Q: What is the target?

A: It is a DprA winged helix domain-containing protein from Bacteroidota, possibly just one domain of it. All structures and binding outcomes here are computed, not measured.

Q: The target sequence is: MSNANEVHRKIKEISSRVANPRPAVAILGVANELMINREQLMPFLRELQSLRLIKLEGTEALRLTLLGGAVKR

The starting binder, a nanobody numbered sequentially along its chain, is: EVQLVESGGGLVQAGGSLRLSCAASGFTFSSNPMTWYRQAPGKEREWVAAIYSNGGTLYADSVKGRFTISRDNSKNTVYLQMNSLKPEDTAVYYCNVVLYSGEKQGPDYWGQGTQVTVSS

The predicted pose of the binder on its target:
């Protein structure tokens, strides 16, 4: 079962694959790598946004904030 | 209506400890993450620590190892245990929550803050 902290780590991993330090990340891409559907993912994304760790951009994408990229467990 | 009330601040000598509380009401506390911020005079508000709804924690580098955020869902309260306090920790400490209305992000809510003063 995924949780918001696991989702945050996955987003950081996906974001690190490209040279852009805070790239747009497809929401369905995150869902696919976590092996869950969008409906299961969205509550976690809302939690991350309420913590100011990501910004949701439209209905299909998200981006780490500066804080969200920097913080560690 | 949403209310956040911080308490536990005060004057303490460097090296001392304080425990802050943030009593929350007016929303489903157990379903929402909570954050502590602080603001020193003349500075921008600074993120300090956050706690996920499931209890996972995050800390700013400047407080990691010294501060512990925790929550008690039965009391609708989030805490910040501050150990090994330094004069640089002097600030007003605020708790914060951002709520959703359905799928739309609603406003964020702030307490009025509690003053922490660390003397050298």
């Amino acid at each position: 079962m995924s949780n918001a902290n696991e989702v945050h780590r996955k987003i950081k991993e996906i974001s690190s694959r490209v040279a852009n330090p805070r790239p747009a990340v497809a929401i369905l891409g995150v869902a696919n790598e976590l092996m869950i559907n969008r409906e299961q993912l969205m509550p976690f994304l809302r939690e991350l946004q309420s913590l100011r760790l990501i910004k949701l951009e439209g209905t299909e994408a998200l981006r780490l904030t500066l804080l969200g990229g920097a913080v560690k467990r | 209506e949403v209310q956040l009330v911080e308490s536990g601040g005060g004057l303490v000598q460097a090296g001392g400890s304080l425990r802050l509380s943030c009593a929350a009401s007016g929303f489903t506390f157990s379903s929402n993450p909570m954050t502590w911020y602080r603001q020193a005079p003349g500075k921008e508000r600074e993120w300090v620590a956050a706690i996920y709804s499931n209890g996972g924690t995050l800390y700013a580098d400047s407080v990691k190892g010294r501060f512990t955020i925790s929550r008690d869902n039965s009391k609708n309260t989030v805490y910040l245990q501050m150990n090994s306090l330094k004069p640089e920790d002097t600030a007003v400490y605020y708790c914060n929550v951002v709520l959703y209305s359905g799928e739309k992000q609603g406003p964020d809510y702030w307490g009025q803050g509690t003053q922490v003063t660390v003397s050298s």

Where does it sit?

A: It covers the target's helical stretch from R46 to L51 and the adjoining R52 and L53, along with residues near both ends of the chain, including A4, N5, H8, V71 and R73.

Q: What do the binder replacements Y52V and Y100G do?

A: They bring a large predicted loss against the starting design. In CDR2, Y52 rests against target A4, N5, E47, L48 and L51 and hydrogen-bonds to H8. In CDR3, Y100 contacts target R46 and Q49. The variant cannot be placed reliably, perhaps because these smaller residues cover too little surface.

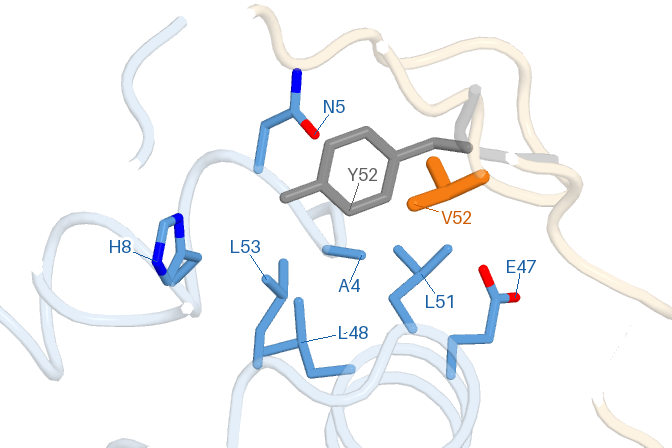
Y52V near target A4, N5, H8 and L51, with the old side chain gray, the new one orange and target residues blue. Dashes in these pictures mark polar contacts in a single prediction; only those that persist from model to model count as bonds in the text.

Q: And Y52E with Q105Y?

A: Predicted binding is much weaker, with no dependable pose. Glutamate would put a negative charge near target E47 and the leucines, while tyrosine might disrupt the hydrogen bond from CDR3's Q105 to target Q49.

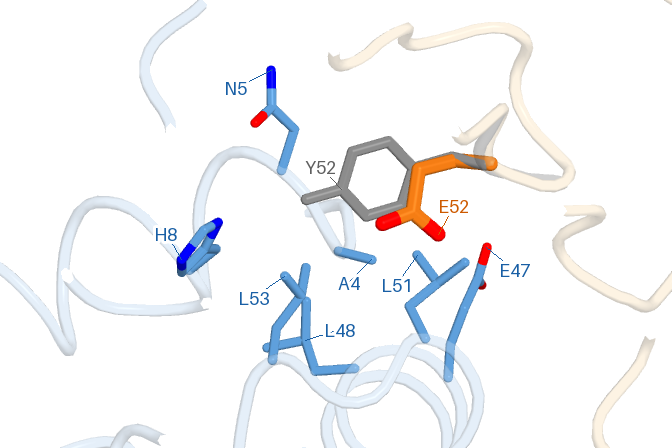
Y52E overlaid on the earlier pose, near target E47, L48 and L51.

Q: What about N32Y with L58E?

A: This pair is predicted to weaken binding greatly. N32 in CDR1 has no stable contact, but L58 in CDR2 lies against target L53 and V71. The new arrangement is uncertain, though a charge plausibly suits that nonpolar patch poorly.

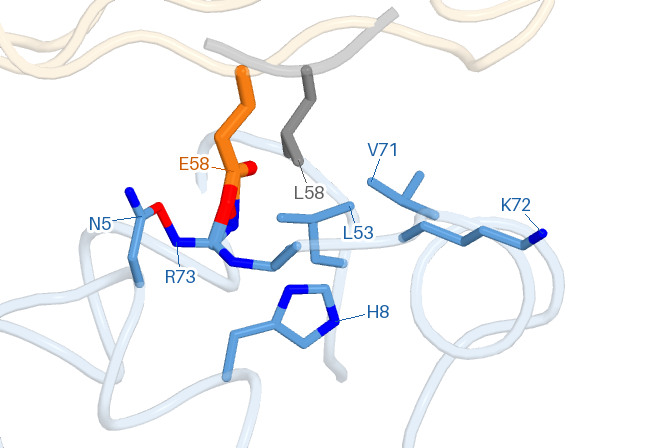
L58E near target L53, V71 and R73.

Q: How do N54E and L58I fare?

A: They give a predicted loss. In CDR2, N54 only grazes target N3, whereas E54 sits near target E47 and probably repels it. I58 keeps target L53 but loses V71. Binder A50 gains contact with target L51, while Y52 loses target E47.

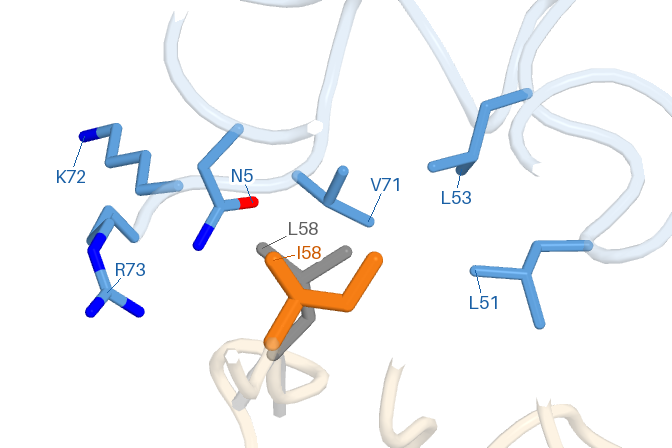
L58I near target L53 and V71.

Q: What happens with P33R and Y52R?

A: The predicted loss is large, so the starting design stays. P33 in CDR1 nestles against target E47 and L51, which Y52 also touches. Long, charged arginines may crowd this shared surface, although no reliable pose shows it.

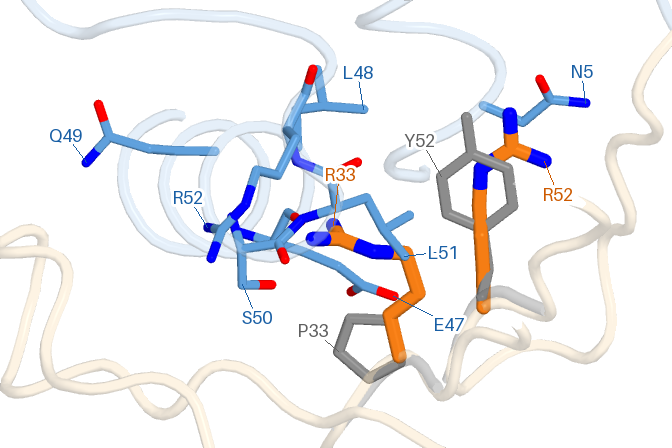
P33R and Y52R overlaid on the earlier pose, near target E47 and L51.

Q: And P33A with Y100W?

A: Predicted binding is stronger, making this the best design so far, and both replacements carry forward. A33 keeps proline's contacts. Y100 touched target R46 and hydrogen-bonded to Q49; W100 lies against both and hydrogen-bonds to target S50 and the R46 backbone. Binder A50 gains target L51, while Q105 loses its packing against Q49. The broader ring may help, but neither replacement is tested alone.

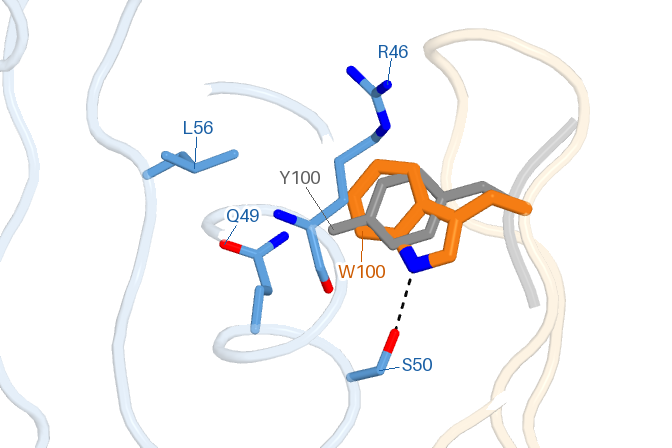
Y100W near target R46, Q49 and S50.

Q: What do Y52Q and G56S do to that design?

A: They yield a predicted gain, and both join the best design so far. Q52 keeps only target L51 from tyrosine's partners and adds a hydrogen bond to R73. In CDR2, S56 meets target N5, where glycine had no steady contact. In the framework, W47 gains a hydrogen bond to the target's L51 backbone, and K64 leans on target K72. These additions may outweigh the lost ring.

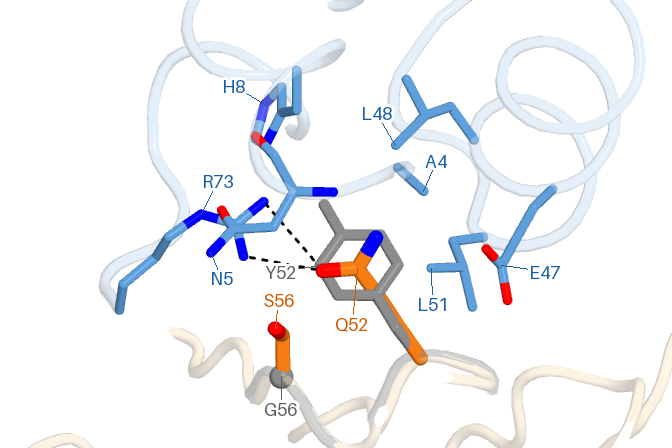
Y52Q and G56S near target N5, L51 and R73.

Q: How about T57I with E103N?

A: Predicted binding is far weaker, and the placement becomes uncertain. T57 in CDR2 only brushes target K72 and R73, while E103 in CDR3 forms a salt bridge with target R46. Neutral asparagine cannot preserve that charge pairing, which may contribute.

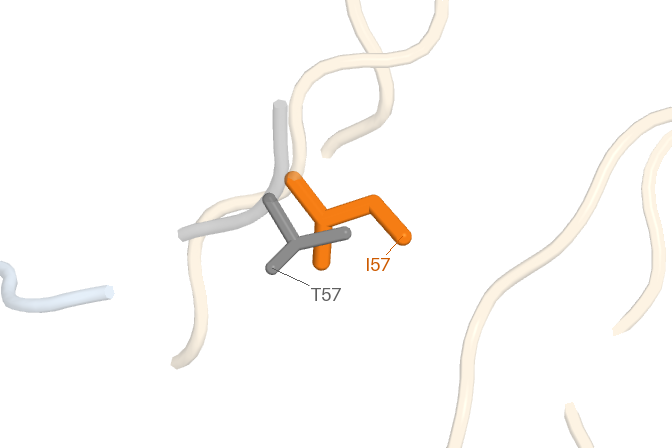
T57I, with no target residue close enough to draw.

Q: And S56T with V98A?

A: A large predicted loss follows, without a trustworthy pose. Threonine's extra methyl might crowd target N5, and alanine may fall short of target S50, which V98 in CDR3 touches.

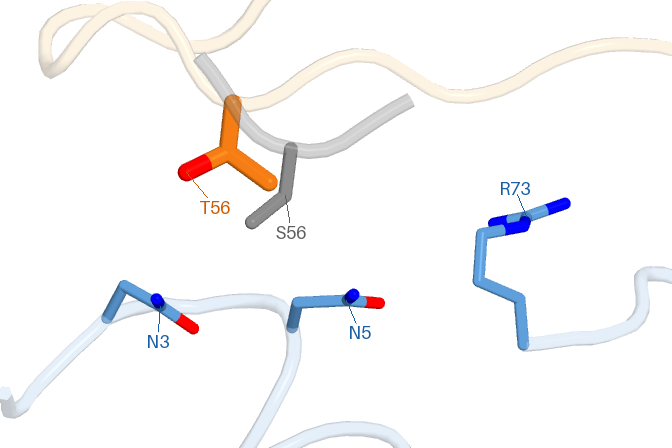
S56T near target N3, N5 and R73.

Q: What comes of L58R and D108E?

A: They are predicted to weaken binding sharply, leaving the pose unresolved. L58 now lies against target V71 and R73, so arginine could face a like charge. D108 in CDR3 forms a salt bridge with target R52; glutamate keeps the charge but may reach too far.

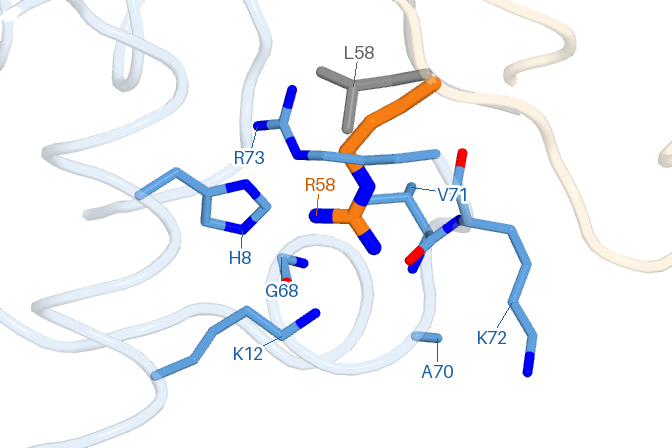
L58R overlaid on the earlier pose, near target H8, V71 and R73.

Q: What if L58E is paired with V98A?

A: That is a large predicted loss too, with no clear placement. Glutamate might seem suited to target R73, but giving up leucine's nonpolar contact with V71, or valine's with S50, may cost more.

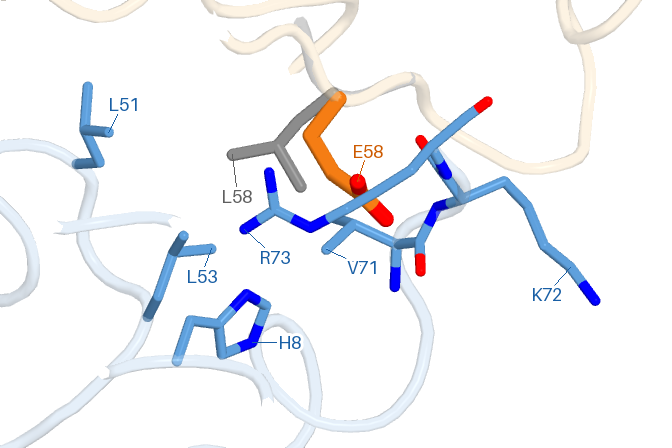
L58E overlaid on the earlier pose, near target L53, V71 and R73.

Q: How do S53D and S56H perform?

A: Predicted binding is much weaker. S53 in CDR2 hydrogen-bonds to target E47 through both backbone and side chain. No firm pose emerges, but aspartate would probably repel E47, and histidine may be too bulky beside target N5.

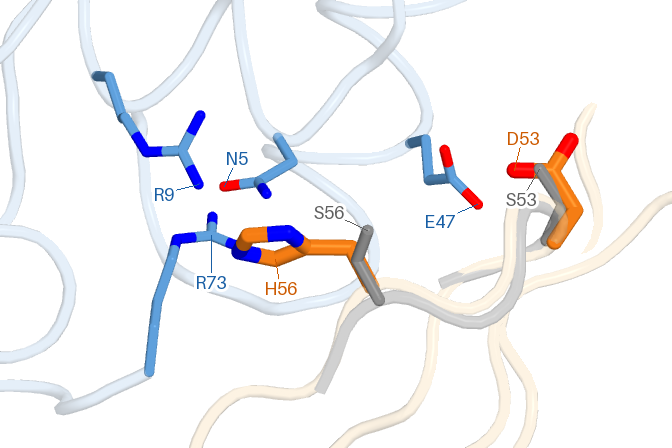
S53D and S56H overlaid on the earlier pose, near target N5 and E47.

Q: And S53D with N54R?

A: This design also shows a large predicted loss and cannot be positioned confidently. Arginine replaces a residue that merely skims target N3. If D53 repels target E47, the neighbouring positive charge does not rescue the design.

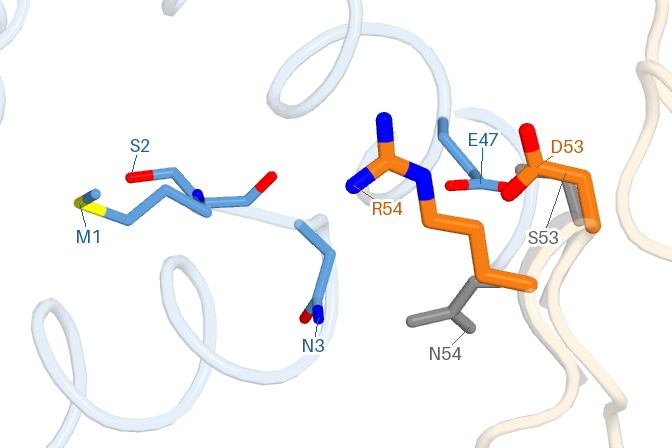
S53D and N54R overlaid on the earlier pose, near target N3 and E47.

Q: What about Q52R with V98L?

A: Together they are predicted to weaken binding greatly. Q52 hydrogen-bonds to target R73, which arginine could repel, and leucine may fit less well than valine against target S50. Without a reliable pose, both ideas remain tentative.

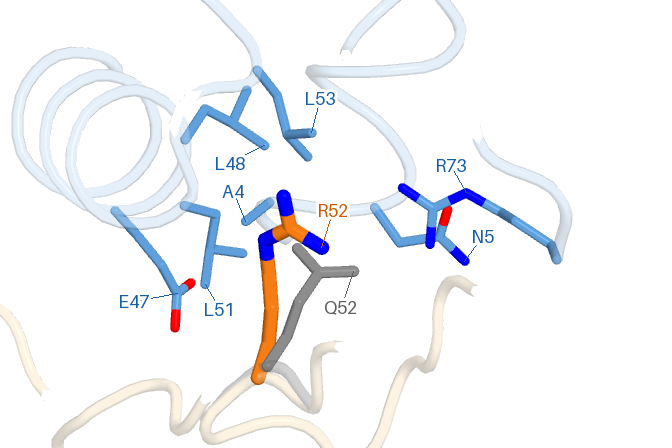
Q52R overlaid on the earlier pose, near target L51 and R73.

Q: And N54I with D108Y?

A: Predicted binding is far weaker, with the geometry unsettled. Tyrosine removes the charge that pairs with target R52, and isoleucine may leave a greasy side chain exposed near target N3.

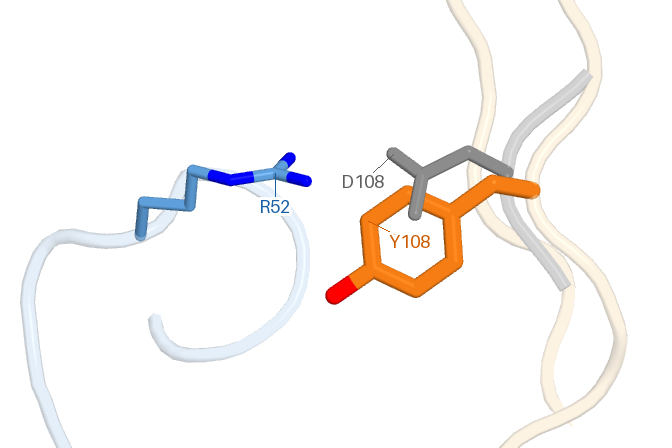
D108Y overlaid on the earlier pose, near target R52.

Q: What do N32Y and Q52M do?

A: They are predicted to strengthen binding, and both enter the best design so far. M52 gives up the hydrogen bond to target R73, keeps L51 and reaches A4 and N5, suggesting that a flexible nonpolar chain fits here. Y32 just brushes target E47, where asparagine had no stable contact. Binder K64 adds packing against target R73, and W100 settles against target E47 and S50, losing its Q49 contact and S50 hydrogen bond. The gain cannot be assigned to either replacement alone.

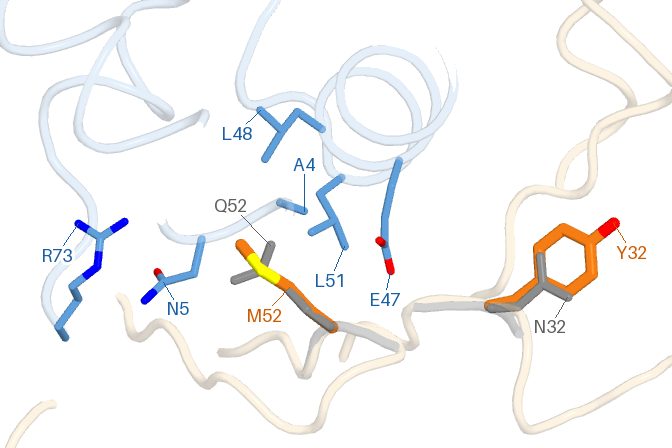
Q52M and N32Y near target A4, N5, E47 and L51.

Q: How about M52I with L58D?

A: The predicted loss is large, and neither is kept. No dependable pose results, but branched isoleucine may lack methionine's reach, and short, charged aspartate is unlikely to reproduce L58's fit against target H8, V71 and R73.

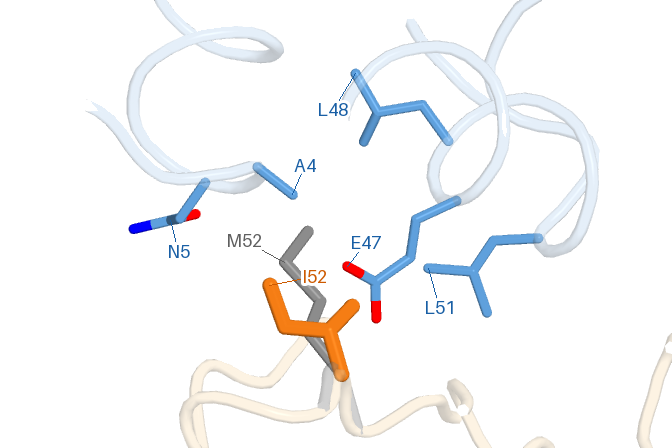
M52I overlaid on the earlier pose, near target A4, N5 and L51.

Q: Which design is best overall?

A: The one carrying N32Y, P33A, Y52M, G56S and Y100W. Its predicted binding is much stronger than the starting design's, and its interface is modelled with confidence. Its sequence is: EVQLVESGGGLVQAGGSLRLSCAASGFTFSSYAMTWYRQAPGKEREWVAAIMSNGSTLYADSVKGRFTISRDNSKNTVYLQMNSLKPEDTAVYYCNVVLWSGEKQGPDYWGQGTQVTVSS

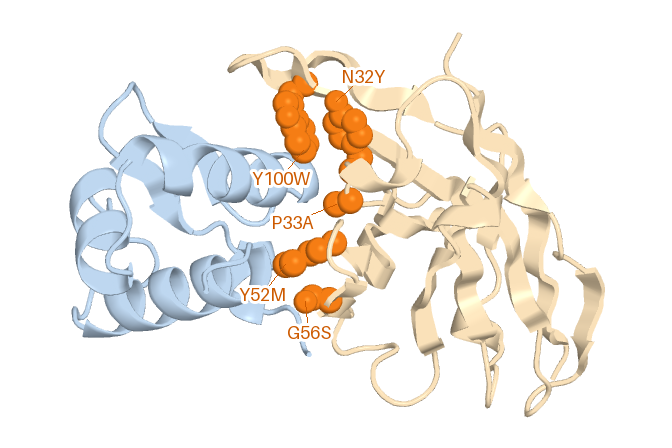
The final complex, with the target pale blue, the binder pale orange and side chains that differ from the start as orange spheres.

Q: What does this target want from a binder?

A: The predictions favor uncharged side chains around target E47 to L51: small A33, flexible M52, compact V98 and broad, aromatic W100, with S53 hydrogen-bonding to E47 and Q105 to Q49. They also favor small S56 beside target N5, nonpolar L58 and W47 against target V71, and acidic D108 opposite target R52. Binder Y37 hydrogen-bonds to that arginine too, while Y59, D61 and K64 engage the target's K72 and R73 end.

They disfavor charge at binder positions 52 and 58, valine or isoleucine at 52, acids at 53 or 54 near target E47, resizing V98, and disturbing the salt bridges of binder E103 and D108. Because replacements come in pairs throughout, these preferences for individual positions are inferences.